Student: The target is the YrbA protein from a Gammaproteobacteria bacterium, with this sequence: MSPEDVKKLIEDGVEGAEAIISGEGCSLEATIISDVFEGKSMLAEQKMVYATVNHLIQSGELHALGIKAYTQAEWDEQQGG

The starting nanobody, numbered sequentially like the target, is: EVQLVESGGGLVQAGGSLRLSCAASGFTSGIANAYWYRQAPGKEREWVAAIILEDMPGYADSVKGRFTISRDNSKNTVYLQMNSLKPEDTAVYYCNVRVFGGRRISRDYWGQGTQVTVSS

The predicted pose of the binder on its target:
């Protein structure tokens, strides 16, 4: 399992998503940008993302995954300044 | 303010069982993922198990089929049921909890650890 594998799984499984993966080994962080998050609860967002990598969690290949979810507008504001 | 207290460690004979608890206090709201790690003398800390959200568990190969992670949200407590214990399971066991305060806000908390000693 590589960070690229995790990136692809998230981007394929979350509508319109761009995923940026950081971290090392089996404990990773994902920044995910998609307008699909608009109007969703935090729990719904987390469930949506973890579903894409559940098989890696269950197999023990992925130990931890942190998630930071943004809409495109939120991401653009974060990058401003 | 979140505080974590592990309990349930001790001395047990090989083949025995222990149940570790990780009680969280100061937990108001948000989503928590929980993890167990362990560290044996002279070794690096290793990941043992995770429970993601409510019911998505994962285990290290060395403990699969012997250990079960679970949680009781009504008590704000995470458990590690350890069966068929072996001397190589001897370690300090640490609870790690990740609490989400918002979509992009998380805080990572660790307990002080509980010693598990498995004698042959």
């Amino acid at each position: 399992m590589s960070p690229e594998d995790v990136k692809k799984l998230i981007e394929d499984g979350v509508e319109g998503a761009e995923a940026i993966i950081s971290g090392e080994g089996c404990s990773l962080e994902a920044t995910i940008i998609s307008d699909v998050f608009e109007g969703k609860s935090m729990l719904a967002e987390q469930k949506m993302v973890y579903a894409t990598v559940n098989h890696l969690i269950q197999s023990g290949e992925l130990h931890a995954l942190g998630i930071k979810a943004y809409t495109q507008a939120e991401w653009d504001e974060q990058q401003g300044g | 303010e979140v505080q974590l207290v592990e309990s349930g460690g001790g001395l047990v004979q090989a083949g025995g069982s222990l149940r570790l608890s990780c009680a969280a206090s100061g937990f108001t709201s948000g989503i928590a993922n929980a993890y167990w790690y362990r560290q044996a003398p002279g070794k690096e800390r290793e990941w043992v198990a995770a429970i993601i959200l409510e019911d998505m568990p994962g285990y290290a190969d060395s403990v699969k089929g012997r250990f079960t992670i679970s949680r009781d949200n009504s008590k704000n407590t995470v458990y590690l049921q350890m069966n068929s214990l072996k001397p190589e399971d001897t370690a300090v066991y640490y609870c790690n909890v990740r609490v989400f305060g918002g979509r992009r806000i998380s805080r990572d908390y660790w307990g002080q650890g509980t010693q598990v000693t498995v004698s042959s």

Tutor: Every structure and binding outcome here is a prediction, with no experimental measurement behind it.

Student: What's the likely effect of I31V with N33L?

Tutor: Likely a large loss in binding. In the starting design, CDR1 residue Ile31 rests against target Met42 and Leu43, while Asn33 hydrogen-bonds to target Tyr50. Valine has less reach and leucine cannot make that bond, so either could be responsible. The variant has no reliable pose to inspect.

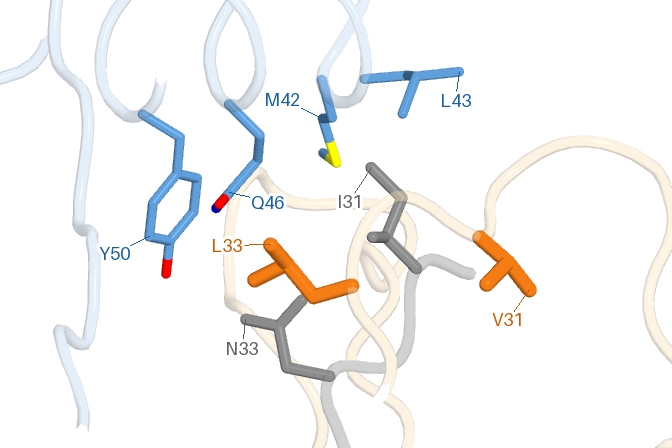
I31V and N33L near target Met42, Leu43, Gln46 and Tyr50, with old side chains in gray, new ones in orange and target residues in blue. Throughout, dashed lines are the polar contacts of just the one model drawn; the text follows the consensus of the predictions, so the two can differ.

Student: Is L53A with P57G an upgrade or a downgrade?

Tutor: A predicted downgrade. In CDR2, Leu53 lies across target Gln46, Lys47 and Tyr50, whereas alanine reaches only Lys47. Gly57 gains a backbone hydrogen bond to target Asn54, but the binder's Lys64 and Arg104 lose theirs to the backbones of target Ser59 and Ala69. Reduced packing and a looser loop may both contribute.

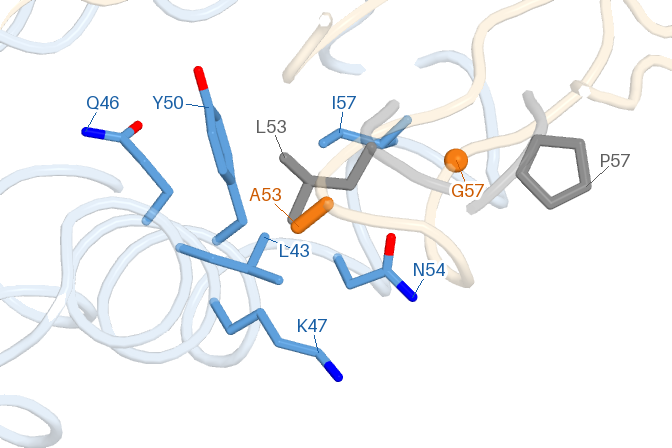
L53A and P57G beside target Gln46, Lys47, Tyr50, Asn54 and Ile57.

Student: Does Y59H with S106E raise, lower or preserve binding?

Tutor: It raises predicted binding, and this design becomes the current lead. CDR2 residue Tyr59 only grazes target Ser59 and Gly60, and histidine grazes just Gly60. Position 106 in CDR3 has no lasting target contact as serine or glutamate. The contacts don't explain the gain, and neither edit can be credited alone.

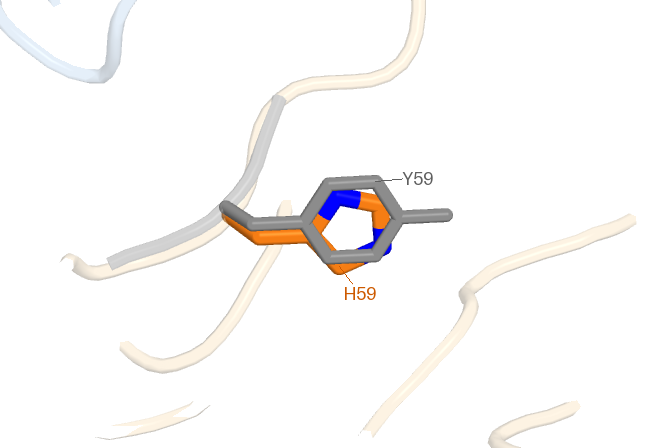
Y59H, with no target residue close enough to be drawn.

Student: Does P57G alone gain or lose affinity compared with the current lead?

Tutor: It is expected to lose affinity. Pro57 only brushes target Ile57 and Gln58. Glycine again bonds to target Asn54 through its backbone, and CDR3 picks up hydrogen bonds to target Ile67 and Tyr70, but binder Lys64 again lets go of target Ser59. Glycine's flexibility may cost more than the new bonds return.

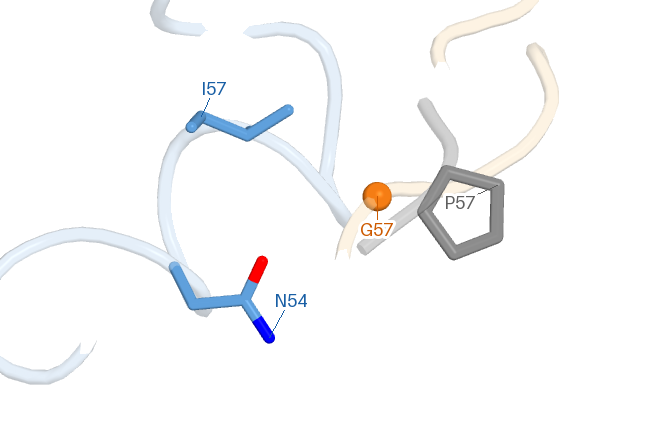
P57G near target Asn54 and Ile57.

Student: Is binding better after R98W, or not?

Tutor: Not in the prediction, where it's much worse. Arg98 in CDR3 forms a salt bridge with target Glu29 in the current lead. Tryptophan replaces a flexible, charged side chain with a bulky, neutral ring system, and no dependable pose emerges. The lost charge or poor fit could be the cause.

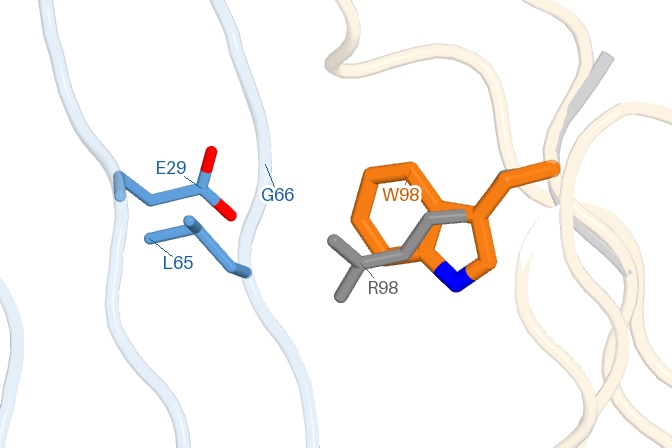
R98W laid onto the earlier design's pose, near target Glu29, Leu65 and Gly66.

Student: What's the likely effect of N33P?

Tutor: Likely a loss in binding. The amide of binder Asn33 hydrogen-bonds to target Tyr50, while proline hardly meets that residue. Binder Arg103 gains a backbone bond with target Ala69, but that doesn't compensate. As a lone edit, this suggests that the polar contact matters, although proline also constrains the CDR1 backbone.

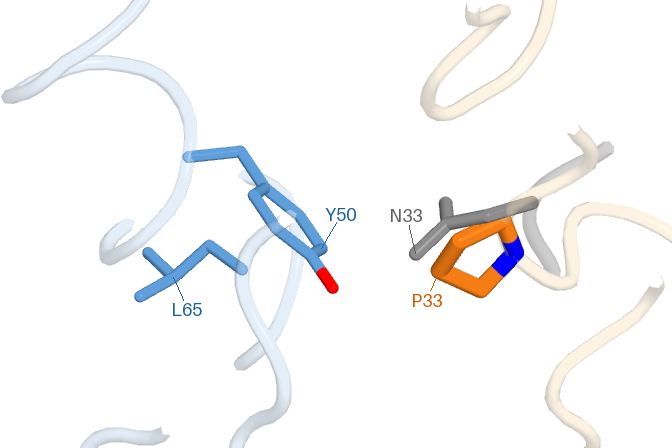
N33P near target Tyr50 and Leu65.

Student: Is Y35F with G102N an upgrade or a downgrade?

Tutor: A large predicted downgrade. At the end of CDR1, phenylalanine sits against target Ala64 just as Tyr35 does, though without the hydroxyl. In CDR3, Gly102 skims target Met42 and asparagine makes no stable contact. Such small contact changes don't account for the drop or show which edit causes it.

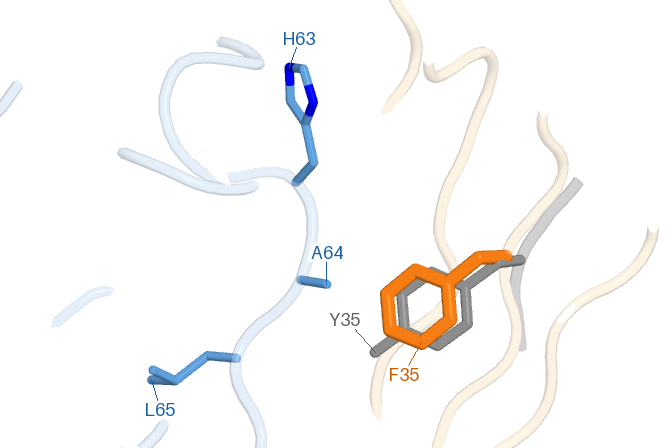
Y35F beside target His63, Ala64 and Leu65.

Student: Does L53V with G102F raise, lower or preserve binding?

Tutor: It lowers predicted binding. Val53 keeps leucine's partners and adds target Leu43, and binder Glu54 gains a salt bridge with target Lys47. However, binder Met56 comes off target Tyr50, and binder Arg103 loses its salt bridge with target Glu74. Phe102 finds no consistent partner, so its greasy ring seems to bring little.

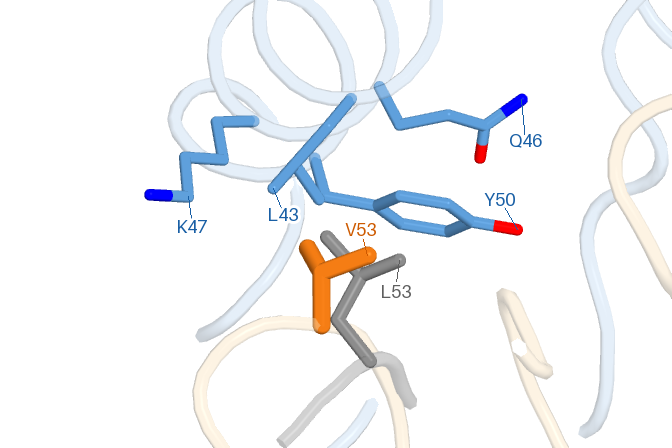
L53V among target Leu43, Gln46, Lys47 and Tyr50.

Student: Does N33D with F100Y gain or lose affinity?

Tutor: It is computed to lose a great deal, with no trustworthy pose. Aspartate puts a charge where neutral Asn33 bonds to target Tyr50. Tyrosine adds a hydroxyl where CDR3 residue Phe100 nestles against target Met42 and Gln46. Burying either group without a suitable partner could be costly.

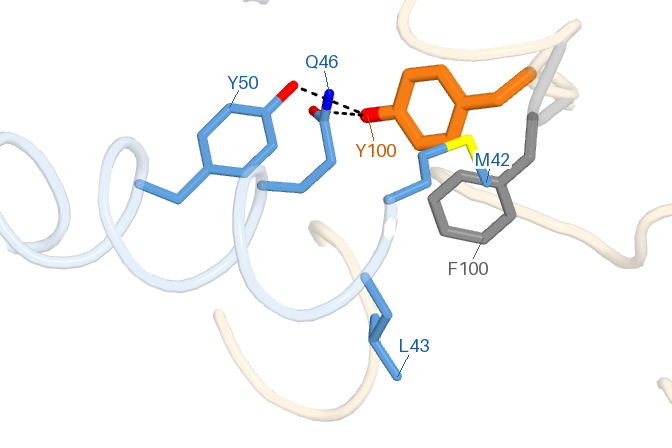
F100Y near target Met42, Leu43, Gln46 and Tyr50.

Student: Is binding better after N33G with L53I, or not?

Tutor: No, it's predicted to be far worse. Gly33 has no side chain to bond with target Tyr50 and loses steady contact altogether. Ile53 keeps leucine's contacts and also reaches target Leu43. I suspect the missing asparagine, given N33P, but isoleucine's different branching could hurt too.

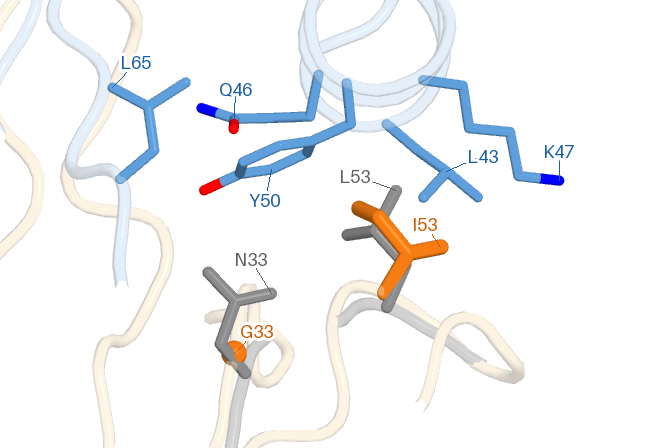
N33G and L53I near target Leu43, Gln46, Lys47, Tyr50 and Leu65.

Student: What's the likely effect of I52W?

Tutor: Likely a large loss. Ile52 in CDR2 fits against target Tyr50 and Ile57. Tryptophan keeps both and extends to target Leu62, His63, Ala64 and Leu65. Touching more residues need not mean fitting better, and the large ring probably crowds a space that suits isoleucine.

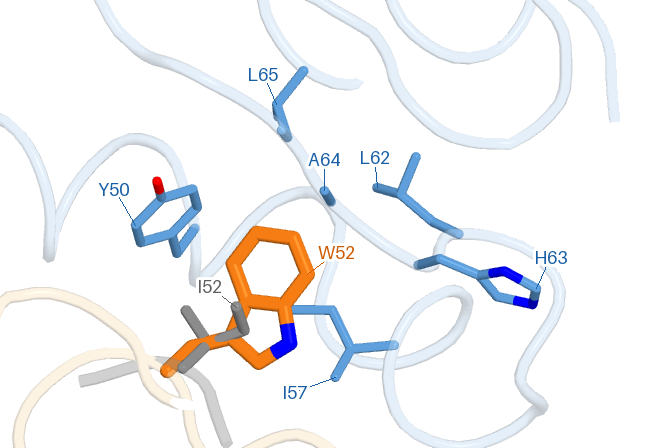
I52W among target Tyr50, Ile57, Leu62, His63, Ala64 and Leu65.

Student: Is F100W an upgrade or a downgrade?

Tutor: A downgrade, as modelled. Trp100 retains phenylalanine's contacts with target Met42 and Gln46 and adds Leu43. No partner is lost, so the reason is uncertain, but this helical surface may accommodate a smaller, wholly nonpolar ring more comfortably.

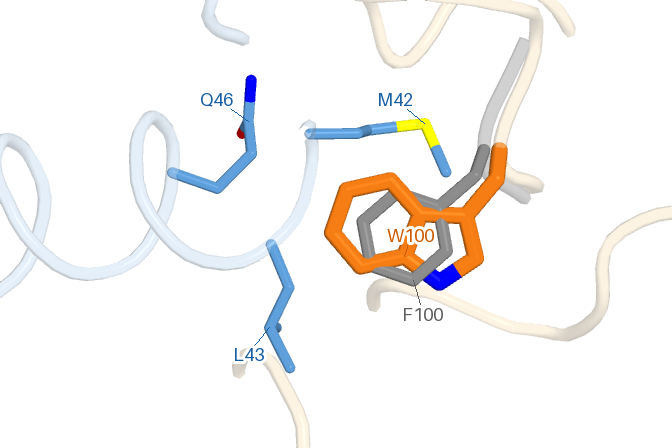
F100W against target Met42, Leu43 and Gln46.

Student: Does G58S raise, lower or preserve binding?

Tutor: It lowers predicted binding sharply. Gly58 in CDR2 makes only glancing contact with target Ile57 and Gln58. Serine presses against Ile57, and binder Ile105 gains a backbone bond with target Ile67. Those gains don't explain a loss. Perhaps there is too little room for a side chain, or the backbone needs glycine's freedom.

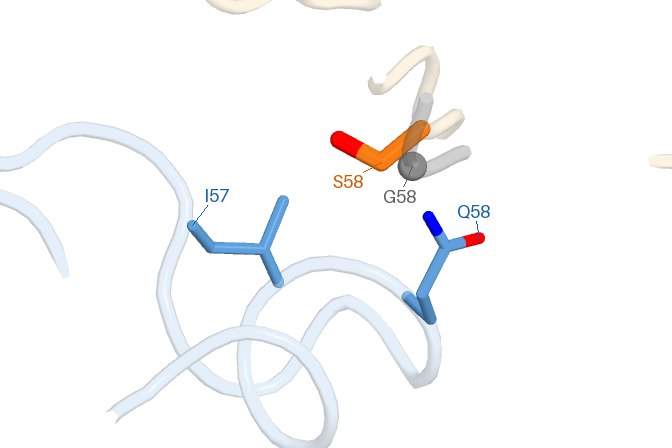
G58S beside target Ile57 and Gln58.

Student: Does P57S with G102N gain or lose affinity?

Tutor: It gains predicted affinity and becomes the current lead. Binder Ser57 brushes target Ile57 and Gln58 as proline does, and Asn102 skims target Met42 as glycine does, so contacts offer no explanation and the credit stays with the pair. Since G102N is tolerated here, Y35F becomes the likelier cause of the earlier drop.

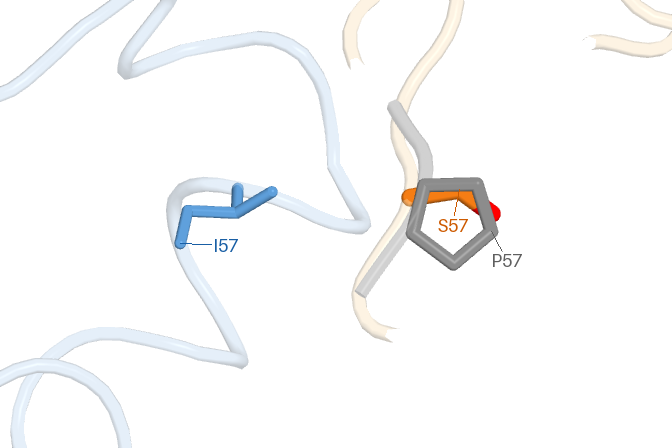
P57S near target Ile57.

Student: Is binding better after G101A, or not?

Tutor: Better, according to the prediction, so this is now the current lead. Gly101 in CDR3 lightly touches target Met42. Alanine makes no steady contact itself, but binder Arg103 now lies against Met42. The added methyl group may restrict the loop to a shape that places its neighbors well.

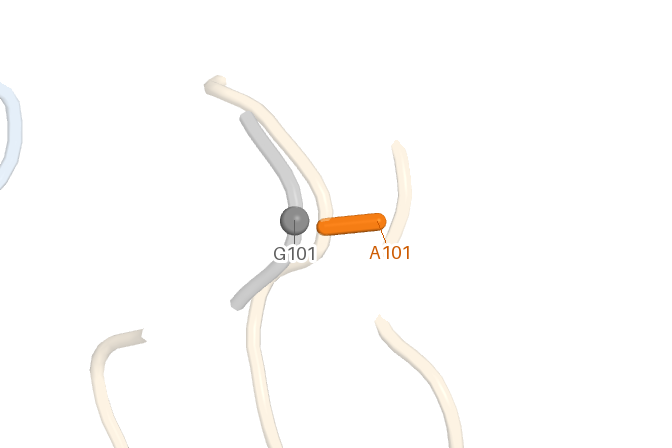
G101A, with no target residue close enough to be drawn.

Student: What's the likely effect of R98H?

Tutor: Likely a large loss. In the current lead, binder Arg98 merely grazes target Ala64, and histidine has no lasting contact. The earlier salt bridge to target Glu29 isn't evident in this lead, so it can't be the whole story. Taken with R98W, this suggests that arginine's length or charge matters, perhaps in supporting CDR3.

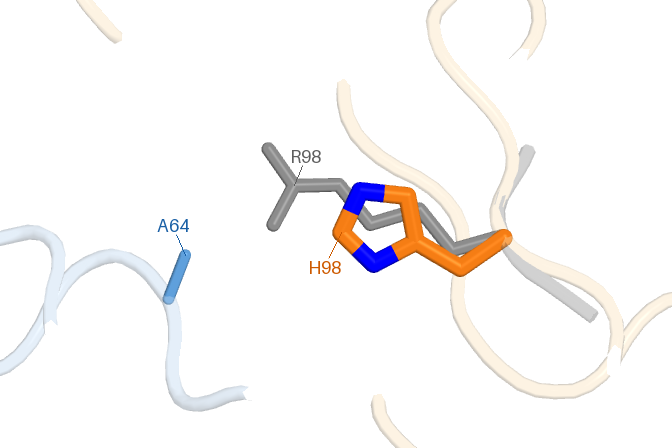
R98H near target Ala64.

Student: Is A50V with G58T an upgrade or a downgrade?

Tutor: A steep predicted downgrade. Binder position 50 just brushes target His63 as either alanine or valine. Thr58 contacts target Ile57 and hydrogen-bonds to its backbone, but framework residue Trp47 loses its packing against target Gly60. As with G58S, added bulk may disturb a close fit, though valine could share the blame.

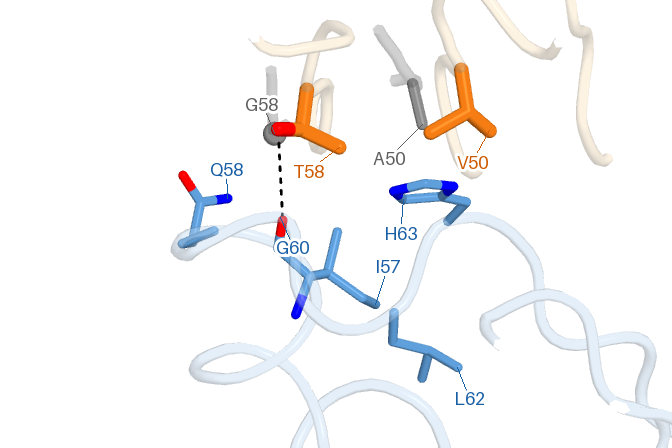
A50V and G58T near target Ile57, Gln58, Gly60, Leu62 and His63.

Student: Does A32R raise, lower or preserve binding?

Tutor: It roughly preserves predicted binding, so the current lead stays. Ala32 in CDR1 has no regular target contact, while arginine leans on target Leu43 without forming a salt bridge. The position seems to have room for a long side chain but gains little from this one.

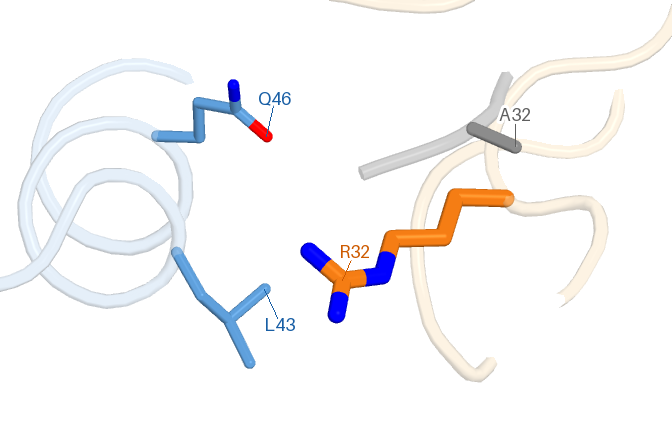
A32R near target Leu43 and Gln46.

Student: Which design comes out best overall?

Tutor: The one carrying Y59H, S106E, P57S, G102N and G101A. It has a confidently modelled interface and is predicted to bind far better than the start. Its sequence is: EVQLVESGGGLVQAGGSLRLSCAASGFTSGIANAYWYRQAPGKEREWVAAIILEDMSGHADSVKGRFTISRDNSKNTVYLQMNSLKPEDTAVYYCNVRVFANRRIERDYWGQGTQVTVSS

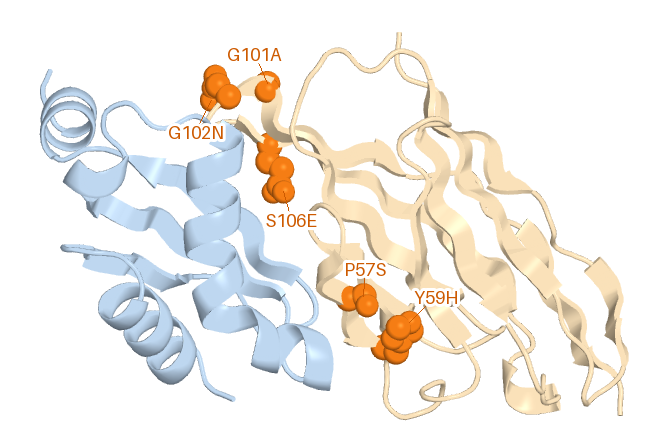
The final complex, with the target in pale blue, the binder in pale orange and side chains that differ from the start as orange spheres.

Student: What does this target want from a binder?

Tutor: The predictions favor well-fitted hydrophobic side chains along its helices. Binder Ile31 and Phe100 cover target Met42, while Ile52, Leu53 and Met56 surround target Tyr50, with neutral Asn33 supplying a hydrogen bond. The binder's aromatic Tyr35 and Trp47 meet target Ala64 and His63, and its Lys64 bonds to the backbone of target Ser59. Positive charge suits the acidic patch, where binder Arg103 pairs with target Glu45 and Glu74, and binder Arg104 also pairs with Glu74.

On the binder, the predictions favor keeping Asn33, Gly58 and Arg98, and avoiding tryptophan at 52 or 100 and glycine at 57. The modelled gains come from positions with little direct contact, so the favored approach is to preserve the central contacts and refine the loops around them.